Designing a minibinder for a maleylpyruvate isomerase domain protein

The target is a protein annotated as containing the metal-binding domain of a mycothiol-dependent maleylpyruvate isomerase. Its site combines several helices with neighbouring loops and offers charged, nonpolar and backbone groups. The binder is a helical miniprotein of 66 residues.

Target sequence: MDDLLVDINLDRAEICWETALRRVSGANLHSPSGCREWTNEQLINHLIGGGLRYEKLLAQCSPAEVEATRGQNHLGDDRLEAFWSQERAFRRLVGECDLGAQVSHRIGRITGHQLVRMRILELALHAADLSAGTGDKWPIDDELAEYISTHLGELIADLGSAGGYAAPRPEPGAGASHAQRVLNVSGR

Starting binder: MSASSQDFNRSQRDKLIEAILDAQEAGGLAGMPRDEERAILRKYPNYDLQMALAMLGLSAKEVLAR

The two are predicted to dock like this:
């Protein structure tokens, strides 16, 4: 049902990110990404670290345990293995936990269900940011783009109103792809 | 082209951090002394401050306009 659709699109978002990640080389690792405050290396570290923090939130770890992950280097010697090792740990918790339960009080009234939707957005949108950093096109598939544009638009707007994204671009014309709609609404 | 987060200077970050701390206390969410929480938030990248604002229902634009 909705959980199956979320799980399928989490898979798609992980593949989207992996595709962008495979394009990173020593030649562009230290170059600016699509996120102004980060190089490609820093963006990758943020994305992996974010998965670790989400895993700890699902596991009901204390705020101190979650915050202890910050400032760490998550990349190791093999960026792809570092990503998948952490993502598999996160996915294990997604499969085991009651996603209807609230995670940490410190971050307000957020459930595991919302964390998974936020992870989908993080993977997909940062795949665009990383692709910009390597000079490549966003490797989003049509189905993921449609899911985000039709089911996660409110979440993107809420994050943007809190100042989490750059200002949205004007609505594209009627023939625009779902991928273009997502870029516009997320200010990319 | 700017992709994702606003650039907050030090003064703006301080205002945002105090608003986060106020909201945590008002919501009964404070799990540690305020000075410890402030020190943690000062280490956040701007992206993570924005995410904290979003999760607490705060608007950076509104806070900075004060």

Every structure here, and every gain, loss or tie, is a computational estimate, not a measurement. Each variant is built on the incumbent, the best design so far, and compared with it. Changes are always to the binder.

1. Binder Glu37, in helix 2, forms a salt bridge with target Arg106. What follows from changing glutamate 37 to glutamine? Result: Predicted binding is greatly reduced, and no reliable bound structure emerges. Glutamine has a similar shape but no charge, which suggests that the ion pair matters.

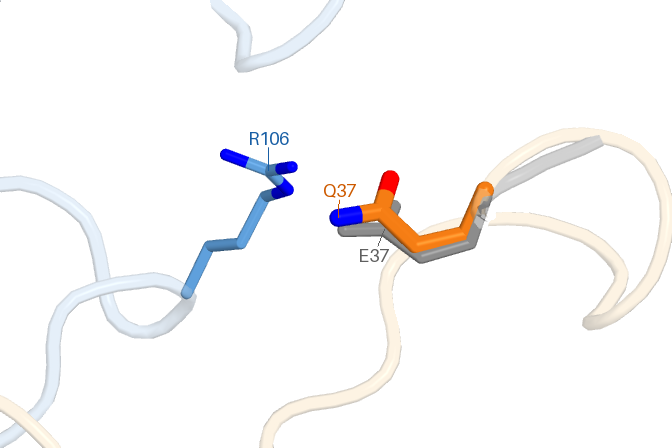
Glutamate 37 to glutamine, overlaid on the earlier pose near target Arg106, with the old side chain gray, the new one orange and the target's residues blue. Dashes in these pictures mark polar contacts in a single prediction; a bond that most other predictions lack is treated as absent in the text.

2. Ser4, in the binder's N-terminal loop, only grazes target residues including Cys35, Asp129 and Arg188. How does serine 4 to histidine fare? Result: Predicted binding is unchanged. The ring rests against Cys35 and Arg188 and hydrogen-bonds to Asp129, but added contacts need not bring a net gain.

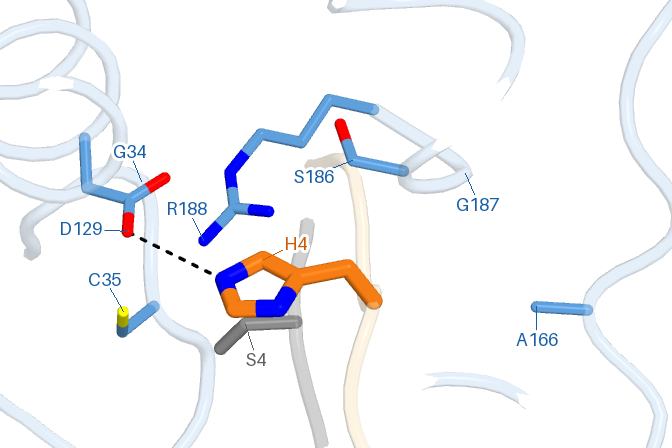
Serine 4 to histidine, with target Cys35, Asp129 and Arg188.

3. Binder Ala3 and Ser4 skim the surface, Ile40 lies against target Glu67, and Met55, in helix 3, meets target Ile107, Ile110 and Met118. What happens with alanine 3 to lysine, serine 4 to asparagine, isoleucine 40 to valine and methionine 55 to lysine together? Result: The variant is predicted to bind worse, and its placement is uncertain. Putting a charge on the nonpolar patch is a plausible cause, though no change is isolated.

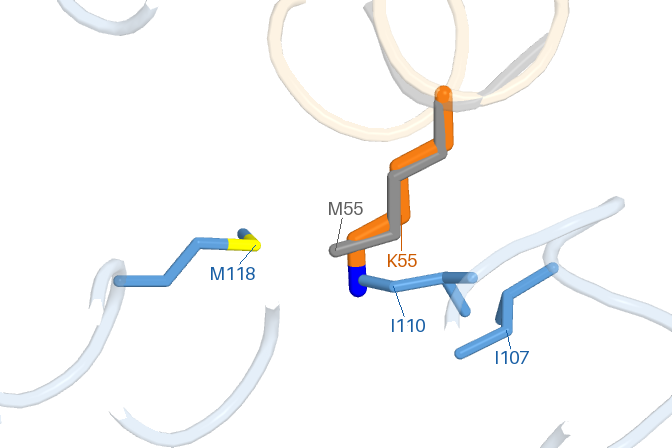
Methionine 55 to lysine, overlaid on the earlier pose near target Ile107, Ile110 and Met118.

4. Binder Tyr44, just before helix 3, hydrogen-bonds to target Glu67 and Arg106 and leans on Glu67 and Arg70. What does tyrosine 44 to lysine do? Result: This is expected to be a much weaker binder, with no dependable pose. Lysine might pair with Glu67, but it probably cannot replace the ring and hydroxyl, and it brings positive charge near two arginines.

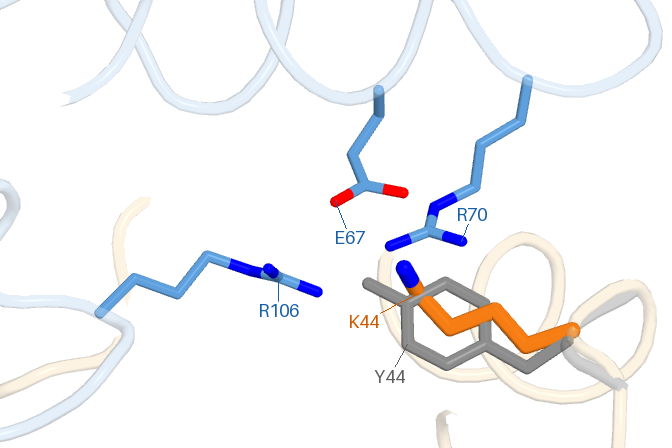
Tyrosine 44 to lysine, overlaid on the earlier pose near target Glu67, Arg70 and Arg106.

5. Binder Ala3 lightly touches target Gly34, Ala166 and Gly187. What about alanine 3 to leucine? Result: The change is predicted to be harmless. Leucine merely brushes target Arg188, apparently finding no pocket to fill.

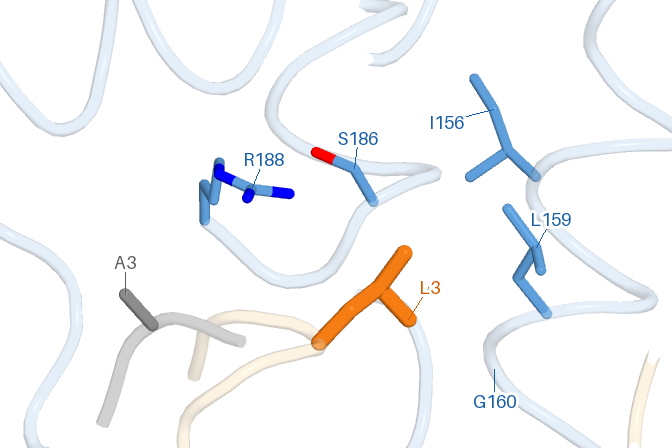
Alanine 3 to leucine, with the old binder overlaid on the new pose, near target Leu159, Ser186 and Arg188.

6. Binder Ala54, in helix 3, sits against target Leu159. What is the effect of alanine 54 to valine? Result: Predicted binding is reduced. Valine still meets Leu159, but binder residues 45 to 47 lose contacts with target Glu37 and Trp38, while binder Ala60 gains some farther along. Valine branches close to the backbone and suits helices poorly, so it may shift this one.

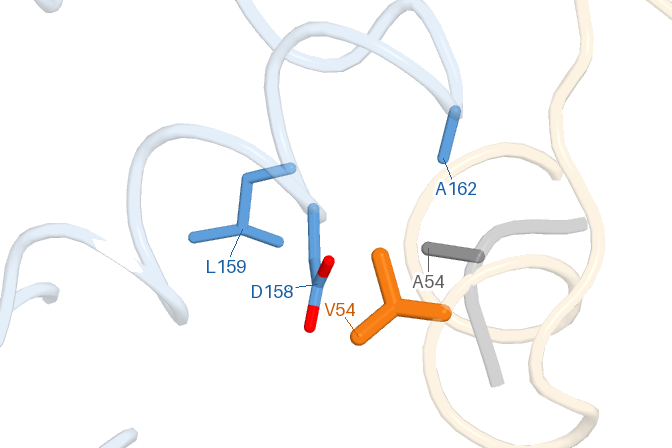
Alanine 54 to valine, with target Asp158, Leu159 and Ala162.

7. Binder Asp14 has no lasting contact, Pro45 rests on target Trp38, Leu53 grazes target Ala162, and Met55 covers the nonpolar patch. What comes of combining aspartate 14 to alanine, proline 45 to alanine, leucine 53 to arginine and methionine 55 to phenylalanine? Result: The variant is predicted to bind far worse and cannot be placed with confidence. Losing proline's rigidity or crowding the patch could contribute, but the effects cannot be separated.

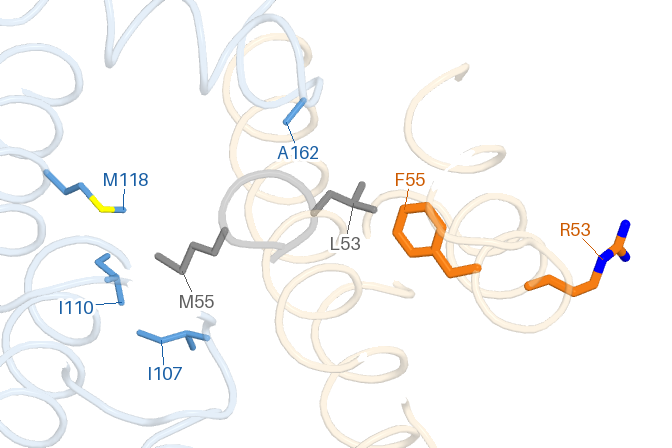
Methionine 55 to phenylalanine and leucine 53 to arginine, overlaid on the earlier pose near target Ile107, Ile110, Met118 and Ala162.

8. Binder Met55 contacts target Ile107, Ile110 and Met118. How does methionine 55 to leucine compare? Result: Predicted binding holds steady. Leucine keeps the same partners, suggesting that either medium-sized aliphatic side chain serves.

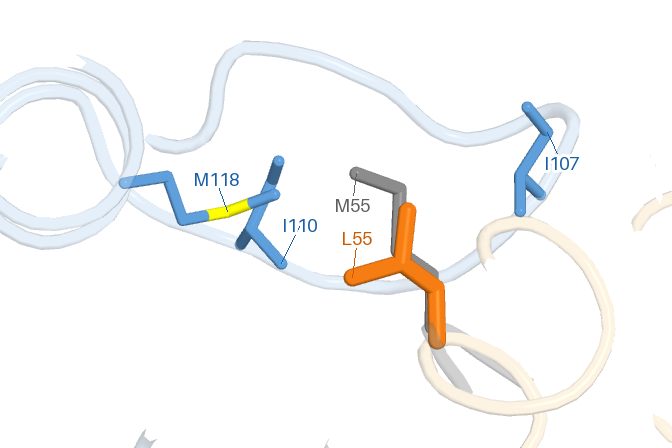
Methionine 55 to leucine, with target Ile107, Ile110 and Met118.

9. Binder Ser5 hydrogen-bonds to target Glu37. What follows from serine 5 to glycine? Result: Predicted binding is improved, and this variant becomes the incumbent. The backbones of binder Gly5 and Ala3 now hydrogen-bond to target Arg36, and Ser4 bonds to target Gly34, although binder Asp7 loses its salt bridge with Arg36. Glycine's flexibility probably lets the loop settle differently.

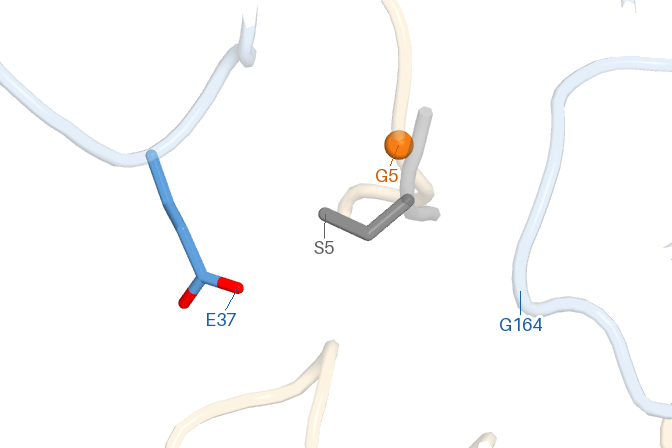
Serine 5 to glycine, with target Glu37 and Gly164.

10. Binder Ala3 now contacts target Arg36, Gln24 bonds to the backbone of target Arg106, Leu29 touches target His105 and Arg109, and Gln50 bonds to the backbone of target Gly163 and Gly164. What happens with alanine 3 to serine, glutamine 24 to leucine, leucine 29 to tyrosine and glutamine 50 to serine? Result: This is expected to be a stronger binder, and the new incumbent carries all four changes. Ser3 hydrogen-bonds to target Gly34, Asp129 and Arg188, Leu24 meets Ile107, and Tyr29 lies on Arg106. Ser50 bonds to the target backbone from Ala162 to Gly164, perhaps because a short side chain lets that loop approach. No single change can take the credit.

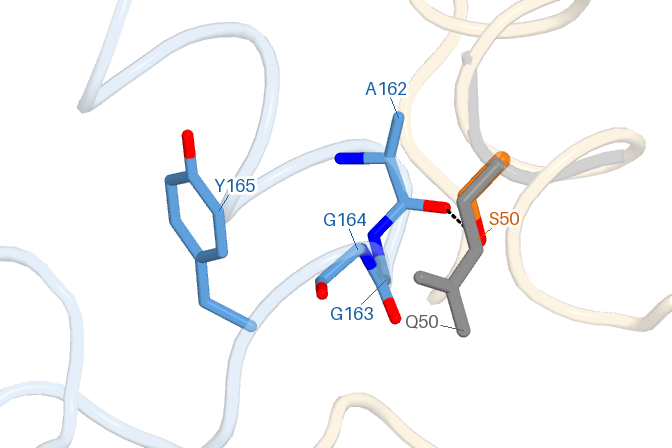
Glutamine 50 to serine, with target Ala162, Gly163, Gly164 and Tyr165.

11. Binder Tyr29, in the loop after helix 1, lies on target Arg106. What does tyrosine 29 to alanine do? Result: Predicted binding stays about level. Alanine hardly reaches Arg106, so the ring seems dispensable and is unlikely to explain the previous gain alone.

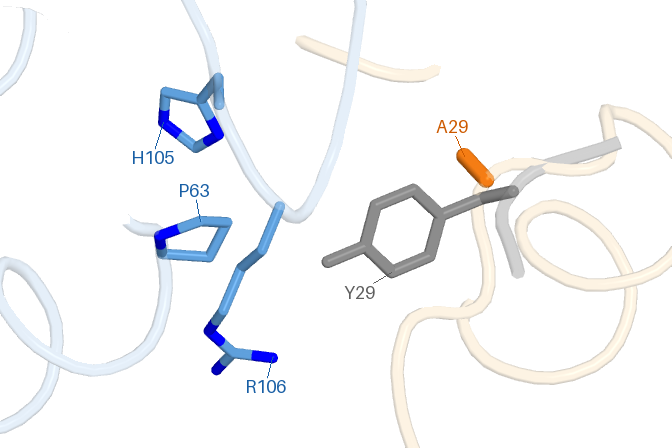
Tyrosine 29 to alanine, with target Pro63, His105 and Arg106.

12. Binder Tyr47, in helix 3, nestles against target Trp38, His46 and Gly164 and hydrogen-bonds to target Glu122 and Glu37. How does tyrosine 47 to lysine fare? Result: The change is predicted to be harmful. Lysine keeps only the Trp38 contact and forms no salt bridge with Glu122. The pocket appears to favor a broad ring with a polar tip.

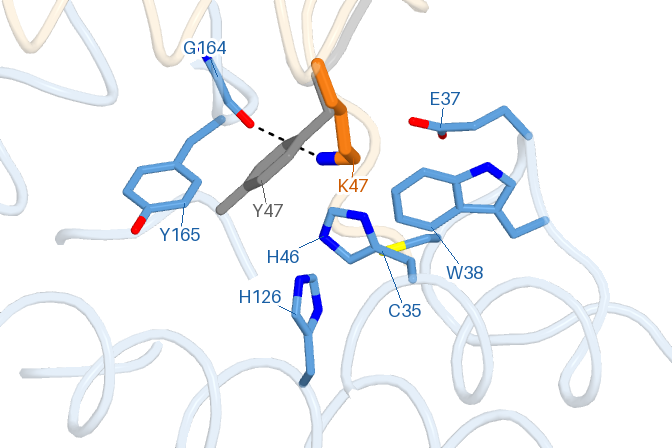
Tyrosine 47 to lysine, with target Glu37, Trp38, His46 and His126.

13. Binder Ile20, in helix 1, makes no lasting contact with the target. What is the effect of isoleucine 20 to histidine? Result: The variant is predicted to bind better and takes over as the incumbent. Histidine makes no steady contact either. Binder Tyr29 gains target His105, while Leu24 loses Ile107 and Leu53 loses Ala162. These shifts do not explain the gain, which may arise within the binder's fold.

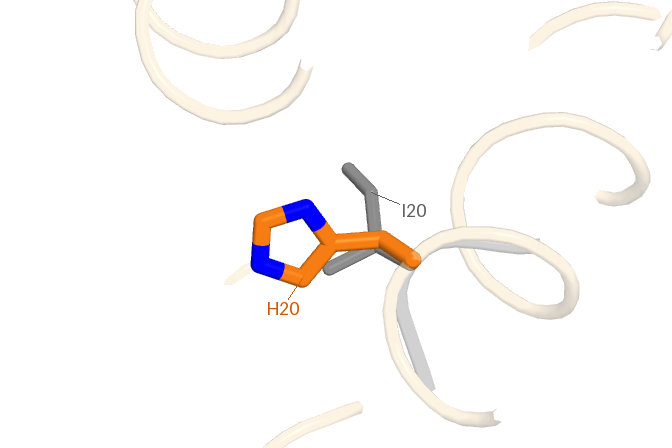
Isoleucine 20 to histidine, with no target residue near enough to draw.

14. Binder Gln12, also in helix 1, has no steady partner on the target. What about glutamine 12 to glutamate? Result: The change is predicted to be harmless. The new charge also stays clear of the target, which probably accounts for the tie.

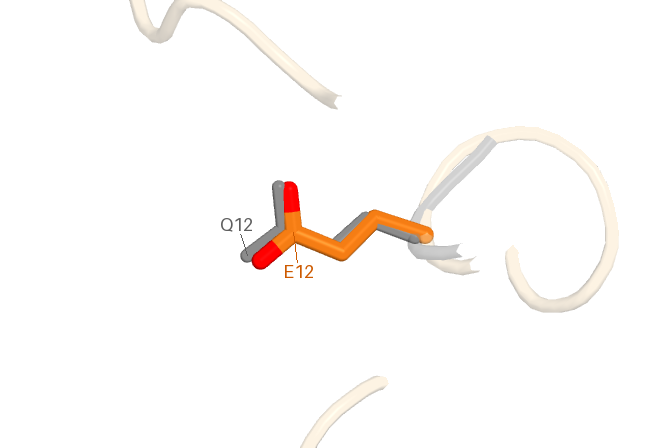
Glutamine 12 to glutamate, with no target residue near enough to draw.

15. Binder Ala54 still rests on target Leu159. What follows from alanine 54 to phenylalanine? Result: Predicted binding is unchanged. The ring also reaches target Met118, Leu155 and Asp158, but losses elsewhere, including binder Tyr44's hydrogen bond to Arg106, may offset this. Since phenylalanine fits, valine's difficulty is unlikely to be size alone.

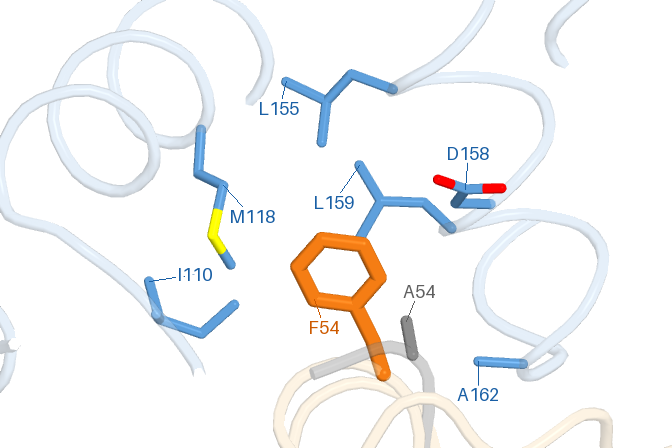
Alanine 54 to phenylalanine, with target Met118, Leu155, Asp158 and Leu159.

16. Binder Leu56, in helix 3, skims the target loop from Arg106 to Gly108. How does leucine 56 to tyrosine compare? Result: The variant is predicted to bind about as well. Tyrosine lies along that loop and hydrogen-bonds to the backbone of His105 and Gly108. Those bonds may only repay the cost of displacing water.

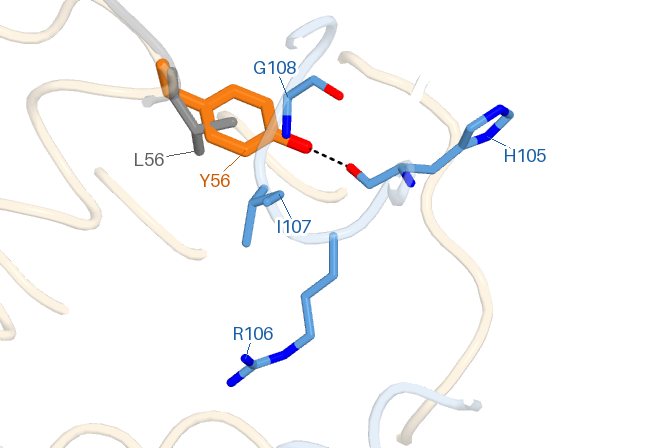
Leucine 56 to tyrosine, with target His105, Arg106, Ile107 and Gly108.

17. Binder Tyr44 still links target Glu67, Arg70 and Arg106. What does tyrosine 44 to methionine do? Result: Predicted binding is reduced. Methionine makes only glancing contact with these residues and loses the hydrogen bonds. Together with the lysine variant, this suggests a need for tyrosine's ring, its hydroxyl or both.

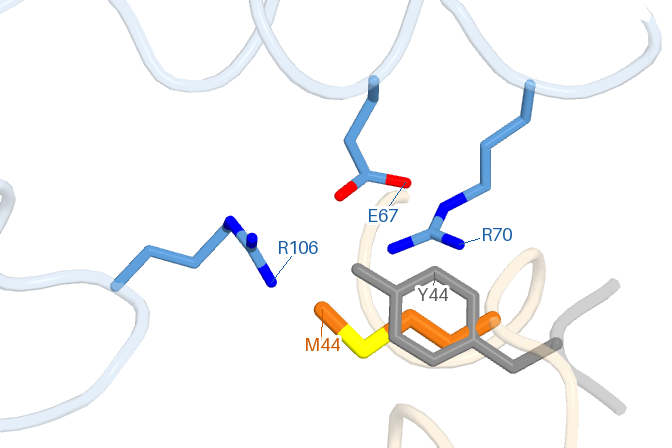
Tyrosine 44 to methionine, with target Glu67, Arg70 and Arg106.

18. Binder Gly5 grazes the target loop from Gly163 to Ala166, Leu24 rests on target Arg106, Leu56 skims that residue's loop, and Ser59 hydrogen-bonds to target Ser161. What comes of glycine 5 to arginine, leucine 24 to alanine, leucine 56 to histidine and serine 59 to lysine together? Result: This is expected to be a weaker binder. Arg5 forms a salt bridge with target Glu37 and His56 bonds to the Arg106 backbone, but Ala24 loses contact and Lys59 touches Ser161 without the hydrogen bond. Giving up glycine's flexibility may contribute, though the cause is not isolated.

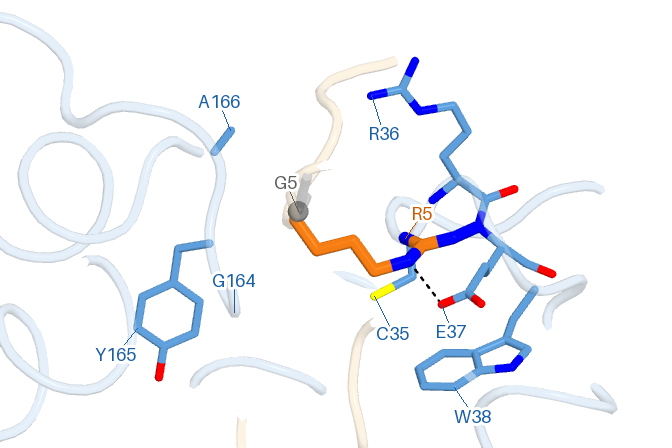
Glycine 5 to arginine, with target Arg36, Glu37, Trp38 and Gly164.

The best design overall is variant 13, which carries Ser3, Gly5, His20, Leu24, Tyr29 and Ser50. It has a confidently modelled interface and is predicted to bind far better than the start.

Final binder: MSSSGQDFNRSQRDKLIEAHLDALEAGGYAGMPRDEERAILRKYPNYDLSMALAMLGLSAKEVLAR

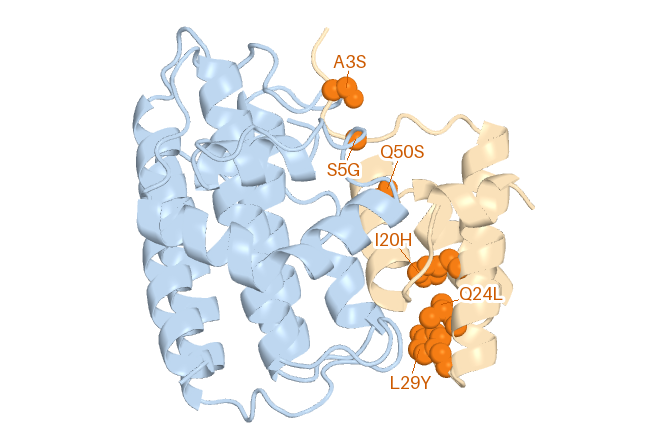
The final complex, with the target pale blue, the binder pale orange and side chains that differ from the start as orange spheres.

The predictions favor a negative charge at binder position 37 facing target Arg106, a tyrosine at 44 among target Glu67, Arg70 and Arg106, and another at 47 against target Trp38, His46 and Glu122. The target's nonpolar surface is covered by binder Met51 and Ala54 at Leu159, and by methionine or leucine at 55 against Ile107, Ile110 and Met118. Glycine is favored at binder position 5, and histidine at 20 for reasons that remain unclear. Serines at 3 and 50 offer hydrogen bonds to target loops, though their support comes from a combined change.

The predictions argue against neutralizing binder Glu37, replacing either anchoring tyrosine with a flexible chain, or putting valine at 54. Lysine and phenylalanine at 55 are suspect but not tested alone. Larger side chains that add contacts at 4, 54 or 56 are tolerated but bring no predicted gain.